A binder at this site had to fit a surface where exposed backbone lay beside flexible, sulfur-bearing side chains. The target, an HMA domain-containing protein from Bacillota, offered glycines, methionines and cysteines, with a histidine, a tyrosine and acidic residues nearby. The problem was to cover the nonpolar groups while leaving the polar ones with suitable partners. All structures and binding effects here were computed rather than measured, and may be mistaken.

Target sequence: MLKITVQVDGMMCGMCEAHVNDAVRKAFPVKKVTSSHSKGQTVILTENDIDEGALSAAINATGYAVNAVSKEPYEKKGLFHR

The starting antibody Fv: VH: DVQLQESGPSLVKPSQTLSLTCSVTGDALKVKAISWIRKFPGNRLEYMGYVLKTGKTNYNPSLKSRISITRDTSKNQYYLDLNSVTTEDTATYYCANQHFVYWGQGTLVTVSA VL: DIVLTQSPATLSVTPGNSVSLSCRASQSVGGDLHWYQQKSHESPRLLIKYASTLVSGIPSRFSGSGSGTDFTLSINSVETEDFGMYFCQQDYSPPFTFGGGTKLEIK

Predicted starting complex, target first:
Amino acid sequence: MLKITVQVDGMMCGMCEAHVNDAVRKAFPVKKVTSSHSKGQTVILTENDIDEGALSAAINATGYAVNAVSKEPYEKKGLFHR
Amino acid sequence: DVQLQESGPSLVKPSQTLSLTCSVTGDALKVKAISWIRKFPGNRLEYMGYVLKTGKTNYNPSLKSRISITRDTSKNQYYLDLNSVTTEDTATYYCANQHFVYWGQGTLVTVSA
Amino acid sequence: DIVLTQSPATLSVTPGNSVSLSCRASQSVGGDLHWYQQKSHESPRLLIKYASTLVSGIPSRFSGSGSGTDFTLSINSVETEDFGMYFCQQDYSPPFTFGGGTKLEIK
């Protein structure tokens, strides 16, 4: 499993988190996606890798700015909390 | 840290446009958005809108099409224009960053004939 | 719009006593509720973010609790510098809204 962390500027509200999550779910077959407007982050758990350019384009289309993307292997032993 | 300061006229006549500037100094790279908030006589606070550094805006529907919030990122300045003001727009106007952590000192604007 | 209703409107307290201020939202805001203090002739100061997280530099006698629609700001052992206005604010859904405020005054 892959954990992708996206640094996102401009999420000003709790509902903005849902809009970003929905954009990611519509574009990619992800296992889980969460966004935090306080941290400026979107975290994605996925079985299949996602092209970094395509991911950035999907999130940028919501009107927010992707600044960075990082990827790391993830094992489902940790708690993934909001 | 980040400092915000509002500037502009303290007196505006009815039907005119109220124009204010928020100047950002200090660690300006930490500022990703500027919101405008006003406080009416009687201590009621109203969110007016925000602009992101990217130029994306959100406006309070109560201000309808009277409001415009813009920015000049090269000057670290953010602007509020409120059209067609009435005496009901008399308030202290604040700018604040994203999440309303840093606030300017506020500027009182009186709308009077 | 999400209406935030603060109570009481005015709270008179002797320094050294503890108080609780209420904020109720007309619909759920999750944890996206923040508390500000505003003294006369000053800008609002953020005290508590996201319902319960104390902001760096704010005295530990301030605390927040709640989620959804019911939120509380508590001040343990009120000090004289604590008197002033207190506002709650939600950033769950635009337009962002503030409560009507609670005035904390010396008894």

VH and VL mark the binder's heavy and light variable domains, each numbered sequentially along its own chain rather than by an antibody convention.

In round 1, VH Q98N/VL S93W left computed binding about the same as in the starting design. The shorter VH N98 nearly lost touch with target M12, while VL W93 covered target G14 as well as the M15 that serine had reached. Elsewhere, contacts formed with target G63 and Y64, but hydrogen bonds to target H37 disappeared, as did the packing of VH L52 against M12. Gains and losses may have cancelled, and neither swap was kept.

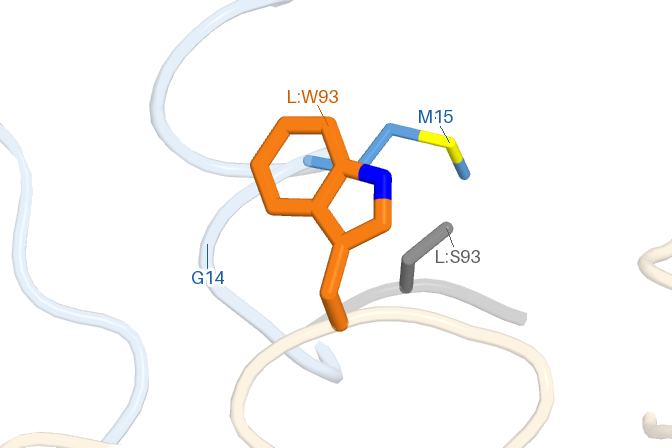
VL S93W is shown with the old side chain in gray, the new one in orange, and target G14 and M15 in blue. Dashes in these pictures mark polar contacts in a single prediction; some don't hold up in repeat predictions, and the text doesn't count them.

Round 2 tried VL D91L/Y92N, which was strongly disfavored by the calculation. Both original residues had made backbone hydrogen bonds to target G14. VL D91 had also bonded to target H37, and VL Y92 had bonded to target M15 and lain against G14 and M15. The variant could not be placed reliably on the target, so what became of these contacts, and which swap mattered more, remained unknown.

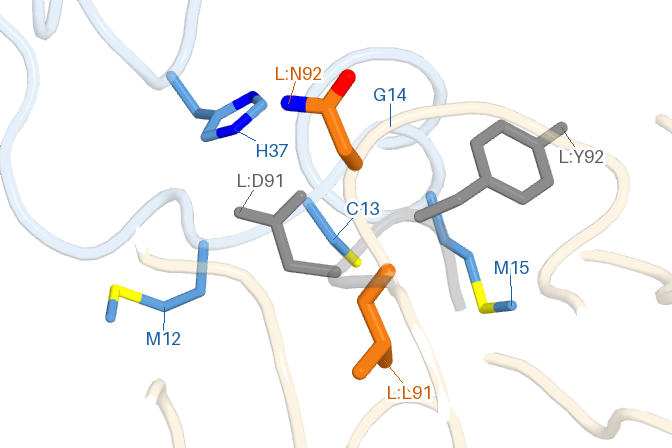
VL D91L/Y92N is shown with target M12, C13, G14, M15 and H37.

VH K56Y, in round 3, made no appreciable difference to predicted binding. The lysine had only grazed target T62, G63 and Y64, and the tyrosine merely brushed G63. An aromatic ring offers a broad surface, but this one apparently found little to lie against. The starting design remained the best design so far.

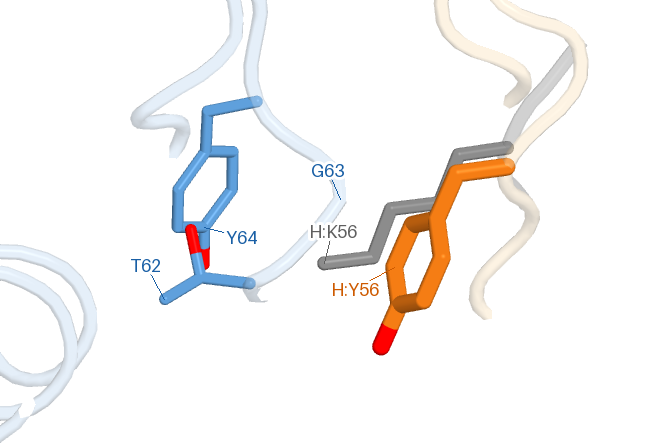
VH K56Y appears beside target T62, G63 and Y64.

Round 4 introduced VH Y50D and gave a large predicted loss. The tyrosine had rested against target M12, which was also surrounded by VH A33, L52 and Q98 and by VL F96. No dependable model of the new complex emerged. A short, charged aspartate was probably a poor substitute for a ring beside methionine, since it offers little nonpolar surface and is costly to remove from water.

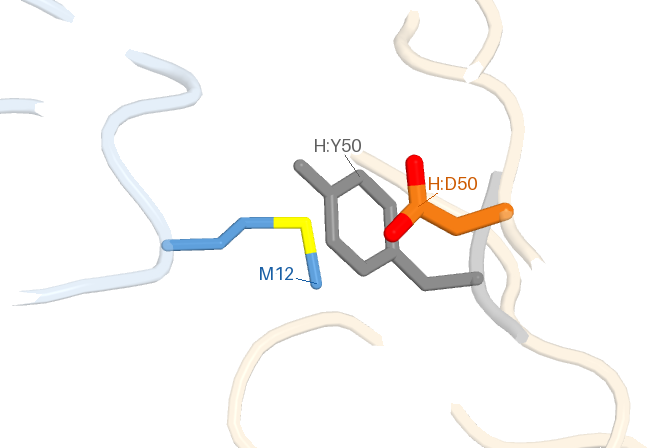
VH Y50D is drawn with target M12.

With VL P94L/F96Y in round 5, computed binding stayed roughly level. VL L94 lay against target C13, as proline had. VL Y96 kept the packing against target M12 and added a hydrogen bond to its backbone, but gave up contact with C13. Meanwhile VH H99 and VL Y50 lost their hold on target H37, which may have offset the new bond. The pair was set aside.

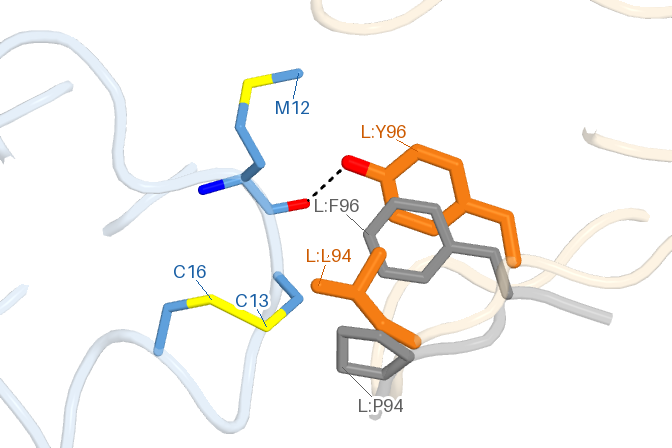
VL P94L/F96Y is shown near target M12, C13 and C16.

The swaps of round 6, VH L52A/VL F96G, were predicted to destabilize the complex severely. VH L52 had covered target G10 and M12, and VL F96 had covered target M12 and C13. Trimming both plausibly stripped too much nonpolar surface from around the methionine, although the variant had no trustworthy pose in which to check this.

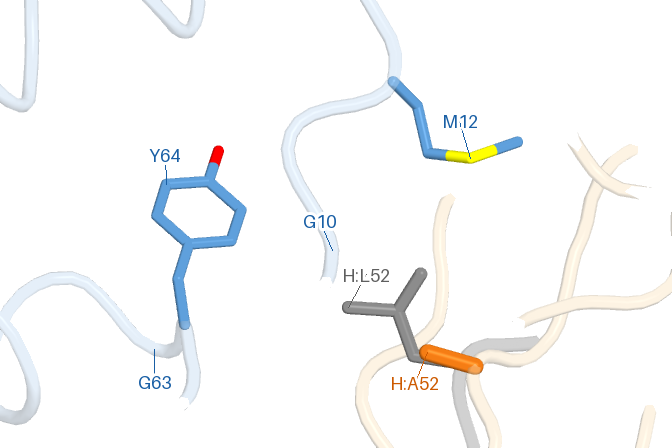
VH L52A is laid onto the earlier design's pose, with target G10, M12, G63 and Y64.

Round 7 combined VH K56L/VL P94L, and computed binding went up. Where lysine had skimmed the surface, VH L56 now settled against target G63. VL L94 preserved the contact with target C13, while VL Y50 lost its hydrogen bond to target H37. Glycine leaves its backbone open to close approach, and leucine may have fitted there better than lysine or tyrosine had. Neither swap was tested alone, however, so the credit belonged to the pair. Both were carried forward in the best design so far.

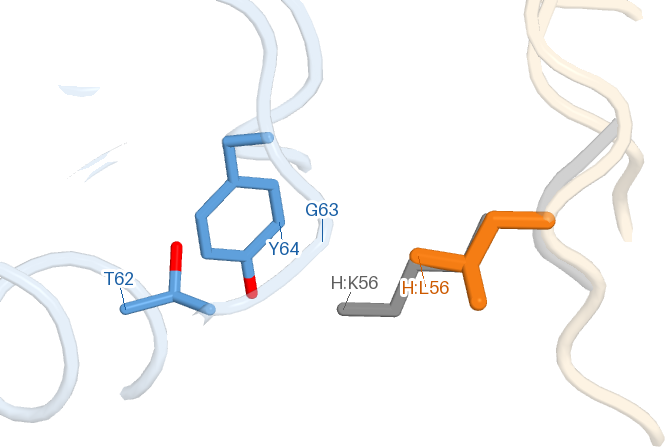
VH K56L is seen with target T62, G63 and Y64.

In round 8, VH Y50Q/Q98M sent computed binding sharply down from that new level. Both original side chains had pressed against target M12, and the variant's position on the target was uncertain. Methionine might seem a natural partner for another methionine, but any benefit it offered did not rescue a design that had also traded an aromatic ring for a flexible amide.

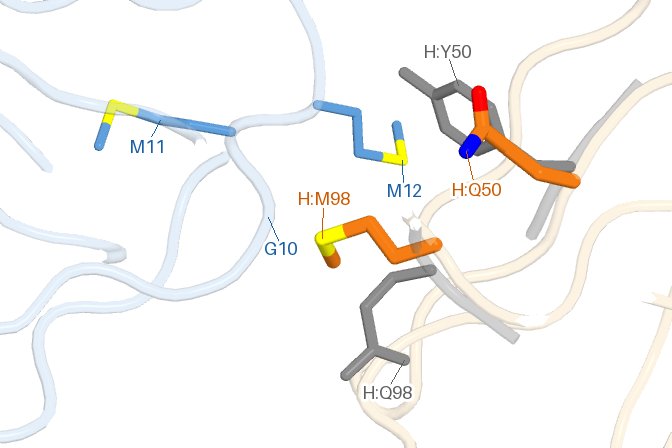
VH Y50Q/Q98M is shown alongside target G10, M11 and M12.

Round 9 paired VH L52K/VL D91S, for another large predicted loss. The first swap put a charge where leucine had covered target G10 and M12, and the second removed the carboxylate from a residue that had bonded to target H37. Either could have been costly, and without a credible bound structure the contacts could not distinguish them.

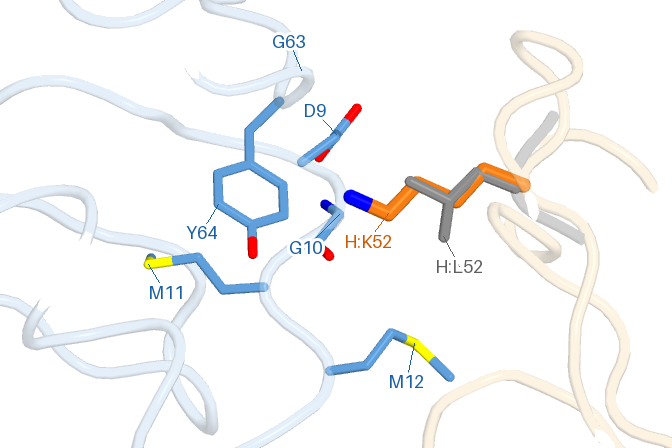
VH L52K is overlaid on the earlier design's pose, with target D9, G10, M11, M12, G63 and Y64.

VL G30R, the single swap of round 10, was predicted to stabilize the complex. Glycine at this position in the first light-chain binding loop had made no lasting contact, whereas arginine formed a salt bridge with target E17. The long, positive side chain probably helped by reaching an acidic group on the target helix without sacrificing an existing contact. VL R30 joined the best design so far.

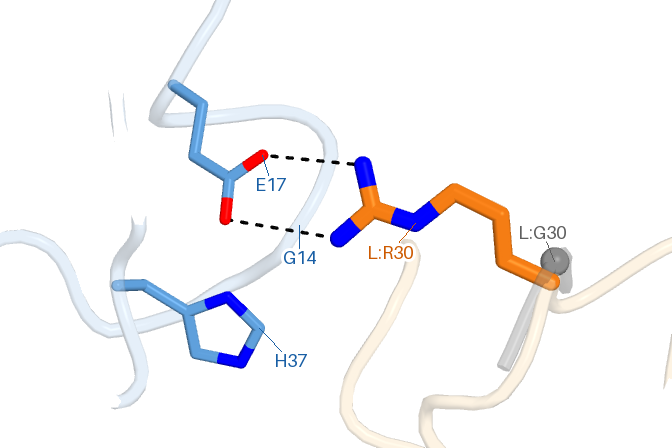
VL G30R is drawn with target G14, E17 and H37.

Round 11 brought VH Y50E/VL D91S, which the calculation heavily disfavored. The ring against target M12 again gave way to an acid, while a partner of target H37 was shortened. No reliable pose was found. The result resembled that of VH Y50D and fitted the idea that negative charge was unwelcome beside the methionine, though the VL swap may have contributed.

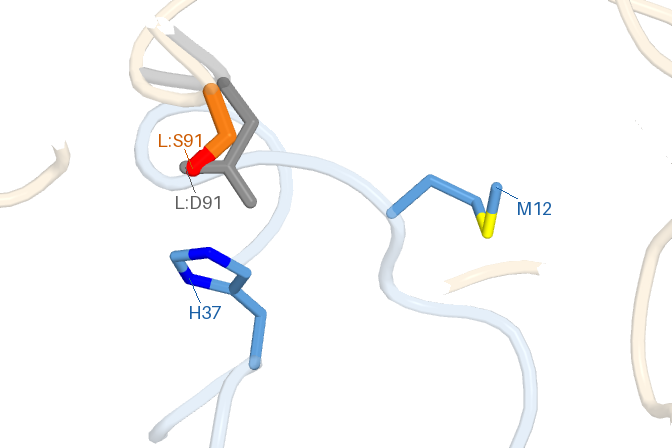
VL D91S is placed on the earlier design's pose, beside target M12 and H37.

In round 12, VH S35G/Y50T lowered computed binding steeply. VH G35 lost the faint contact that serine had made with target M12. VH T50 still lay against that methionine and VH N58 joined it, but VH A33 no longer packed there. VH L52 also came away from target Y64, and VH L56 from target G63. The smaller side chains may have reseated the heavy chain, suggesting that keeping a local contact was not enough to preserve the surrounding fit.

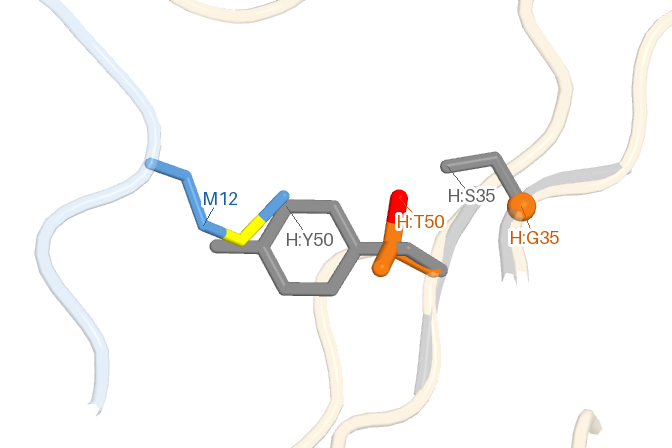
VH S35G/Y50T is shown with target M12, the old binder laid onto the new pose.

Round 13 tested VH L56G/VL D32N, and the predicted loss was large. By this stage VH L56 had been resting against both target G63 and Y64, while VL D32 had only skirted target G14 and H37. Glycine removed the leucine's packing surface, and asparagine removed a negative charge. The modelled placement was too uncertain to interpret, so even the modest-looking VL swap could not be assumed harmless.

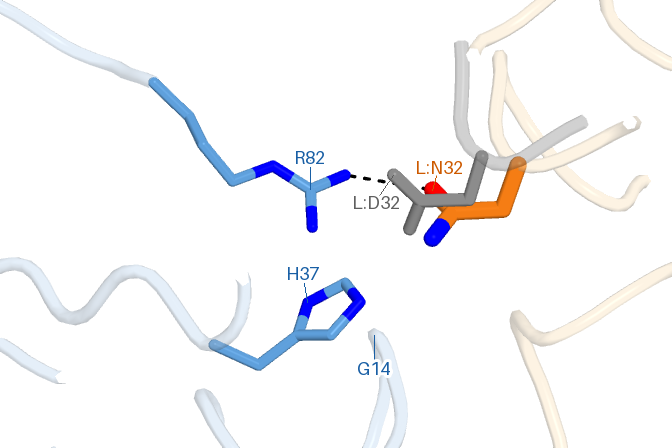
VL D32N appears with target G14, H37 and R82.

VH H99K/VL F96L followed in round 14 and was favored by the calculation. In the best design so far, VH H99 had retained only a glancing contact with target H37, and lysine made a hydrogen bond to that residue's backbone. VL L96 scarcely reached target M12, giving up the phenylalanine's packing against M12 and C13. Target H37 also changed partners, gaining a hydrogen bond from VL D32 and packing from VL Y50 while losing its contacts with VL D91. Lysine's reach and flexibility may have suited this arrangement, but the effects of the two swaps were not separated. Both were kept.

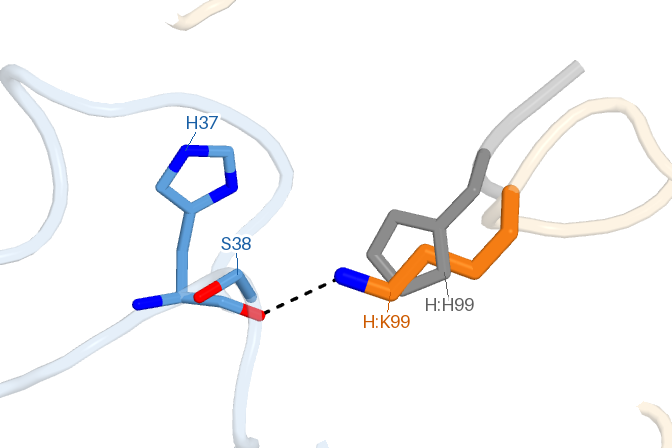
VH H99K is shown next to target H37 and S38.

Round 15 made the swap VL D91T, and computed binding went down. Aspartate and threonine formed the same backbone hydrogen bond to target G14, so the contacts did not explain the loss. The aspartate's charge or unbranched shape may have supported the loop, and it was retained.

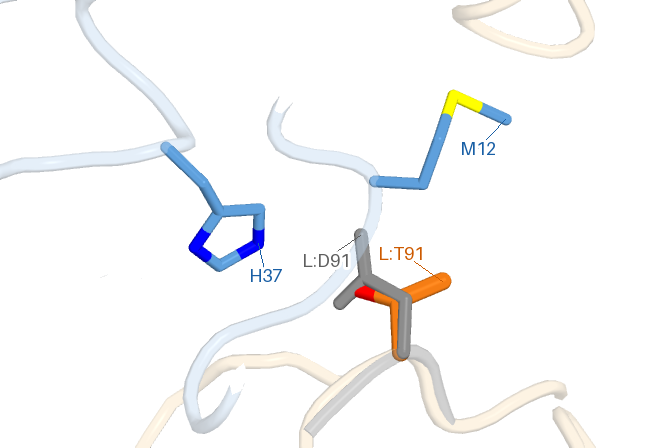
VL D91T is drawn near target M12 and H37.

In round 16, VL Y92R/L96I was predicted to destabilize the complex greatly. VL R92 kept the backbone hydrogen bonds to target G14 and M15 but no longer covered M15. It formed a salt bridge with target E17, while VL R30 lost its own, and the bond from VL D32 to target H37 also vanished. VL I96, like leucine, hardly met target M12, and VH T54 gained packing against target G63. The variant appeared to exchange one salt bridge for another at the expense of aromatic packing, though isoleucine may have shared the blame. Neither swap was adopted.

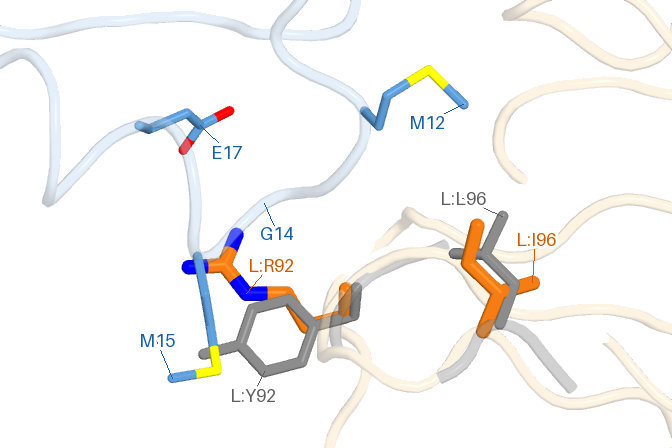
VL Y92R/L96I is shown with target M12, G14, M15 and E17.

The best design overall came from round 14 and carried VH K56L/H99K and VL G30R/P94L/F96L. It represented a large predicted gain over the start, and its interface was modelled with confidence.

Final sequence: VH: DVQLQESGPSLVKPSQTLSLTCSVTGDALKVKAISWIRKFPGNRLEYMGYVLKTGLTNYNPSLKSRISITRDTSKNQYYLDLNSVTTEDTATYYCANQKFVYWGQGTLVTVSA VL: DIVLTQSPATLSVTPGNSVSLSCRASQSVRGDLHWYQQKSHESPRLLIKYASTLVSGIPSRFSGSGSGTDFTLSINSVETEDFGMYFCQQDYSLPLTFGGGTKLEIK

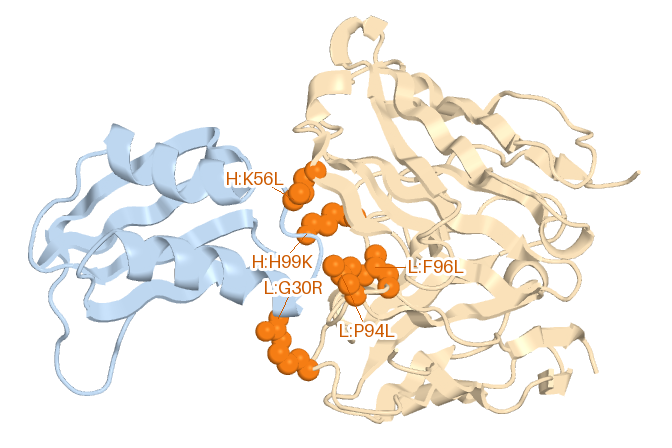
The whole final complex is shown with the target in pale blue, the binder in pale orange, and side chains that differ from the start as orange spheres.

The predictions favored a binder that enclosed target M12 with uncharged side chains: the ring of VH Y50, together with VH A33, L52 and Q98. They also favored keeping VL D91 and Y92, whose backbones bonded to the target's G14 and M15 segment while the tyrosine covered it. Leucines at VH 56 and VL 94, adopted together, supplied nonpolar surface for target G63 and Y64 and for C13, respectively, and VH T54 bonded to the G63 backbone. Target H37 was met by hydrogen-bonding side chains at VH K99 and VL D32 and by the ring of VL Y50. Positive residues answered the target's acids, VH K32 at D9 and VL R30 at E17.

The clearest things to avoid, from single swaps, were aspartate at VH 50 and threonine at VL 91. Every other variant that replaced VH Y50, VH L52, VL D91 or VL Y92 was also disfavored, although always with a second swap present. A ring at VL 96 was dispensable, at least alongside VH K99. Overall, the calculation preferred nonpolar cover for the methionines, hydrogen bonds to the exposed backbone and histidine, and a positive partner for each acid.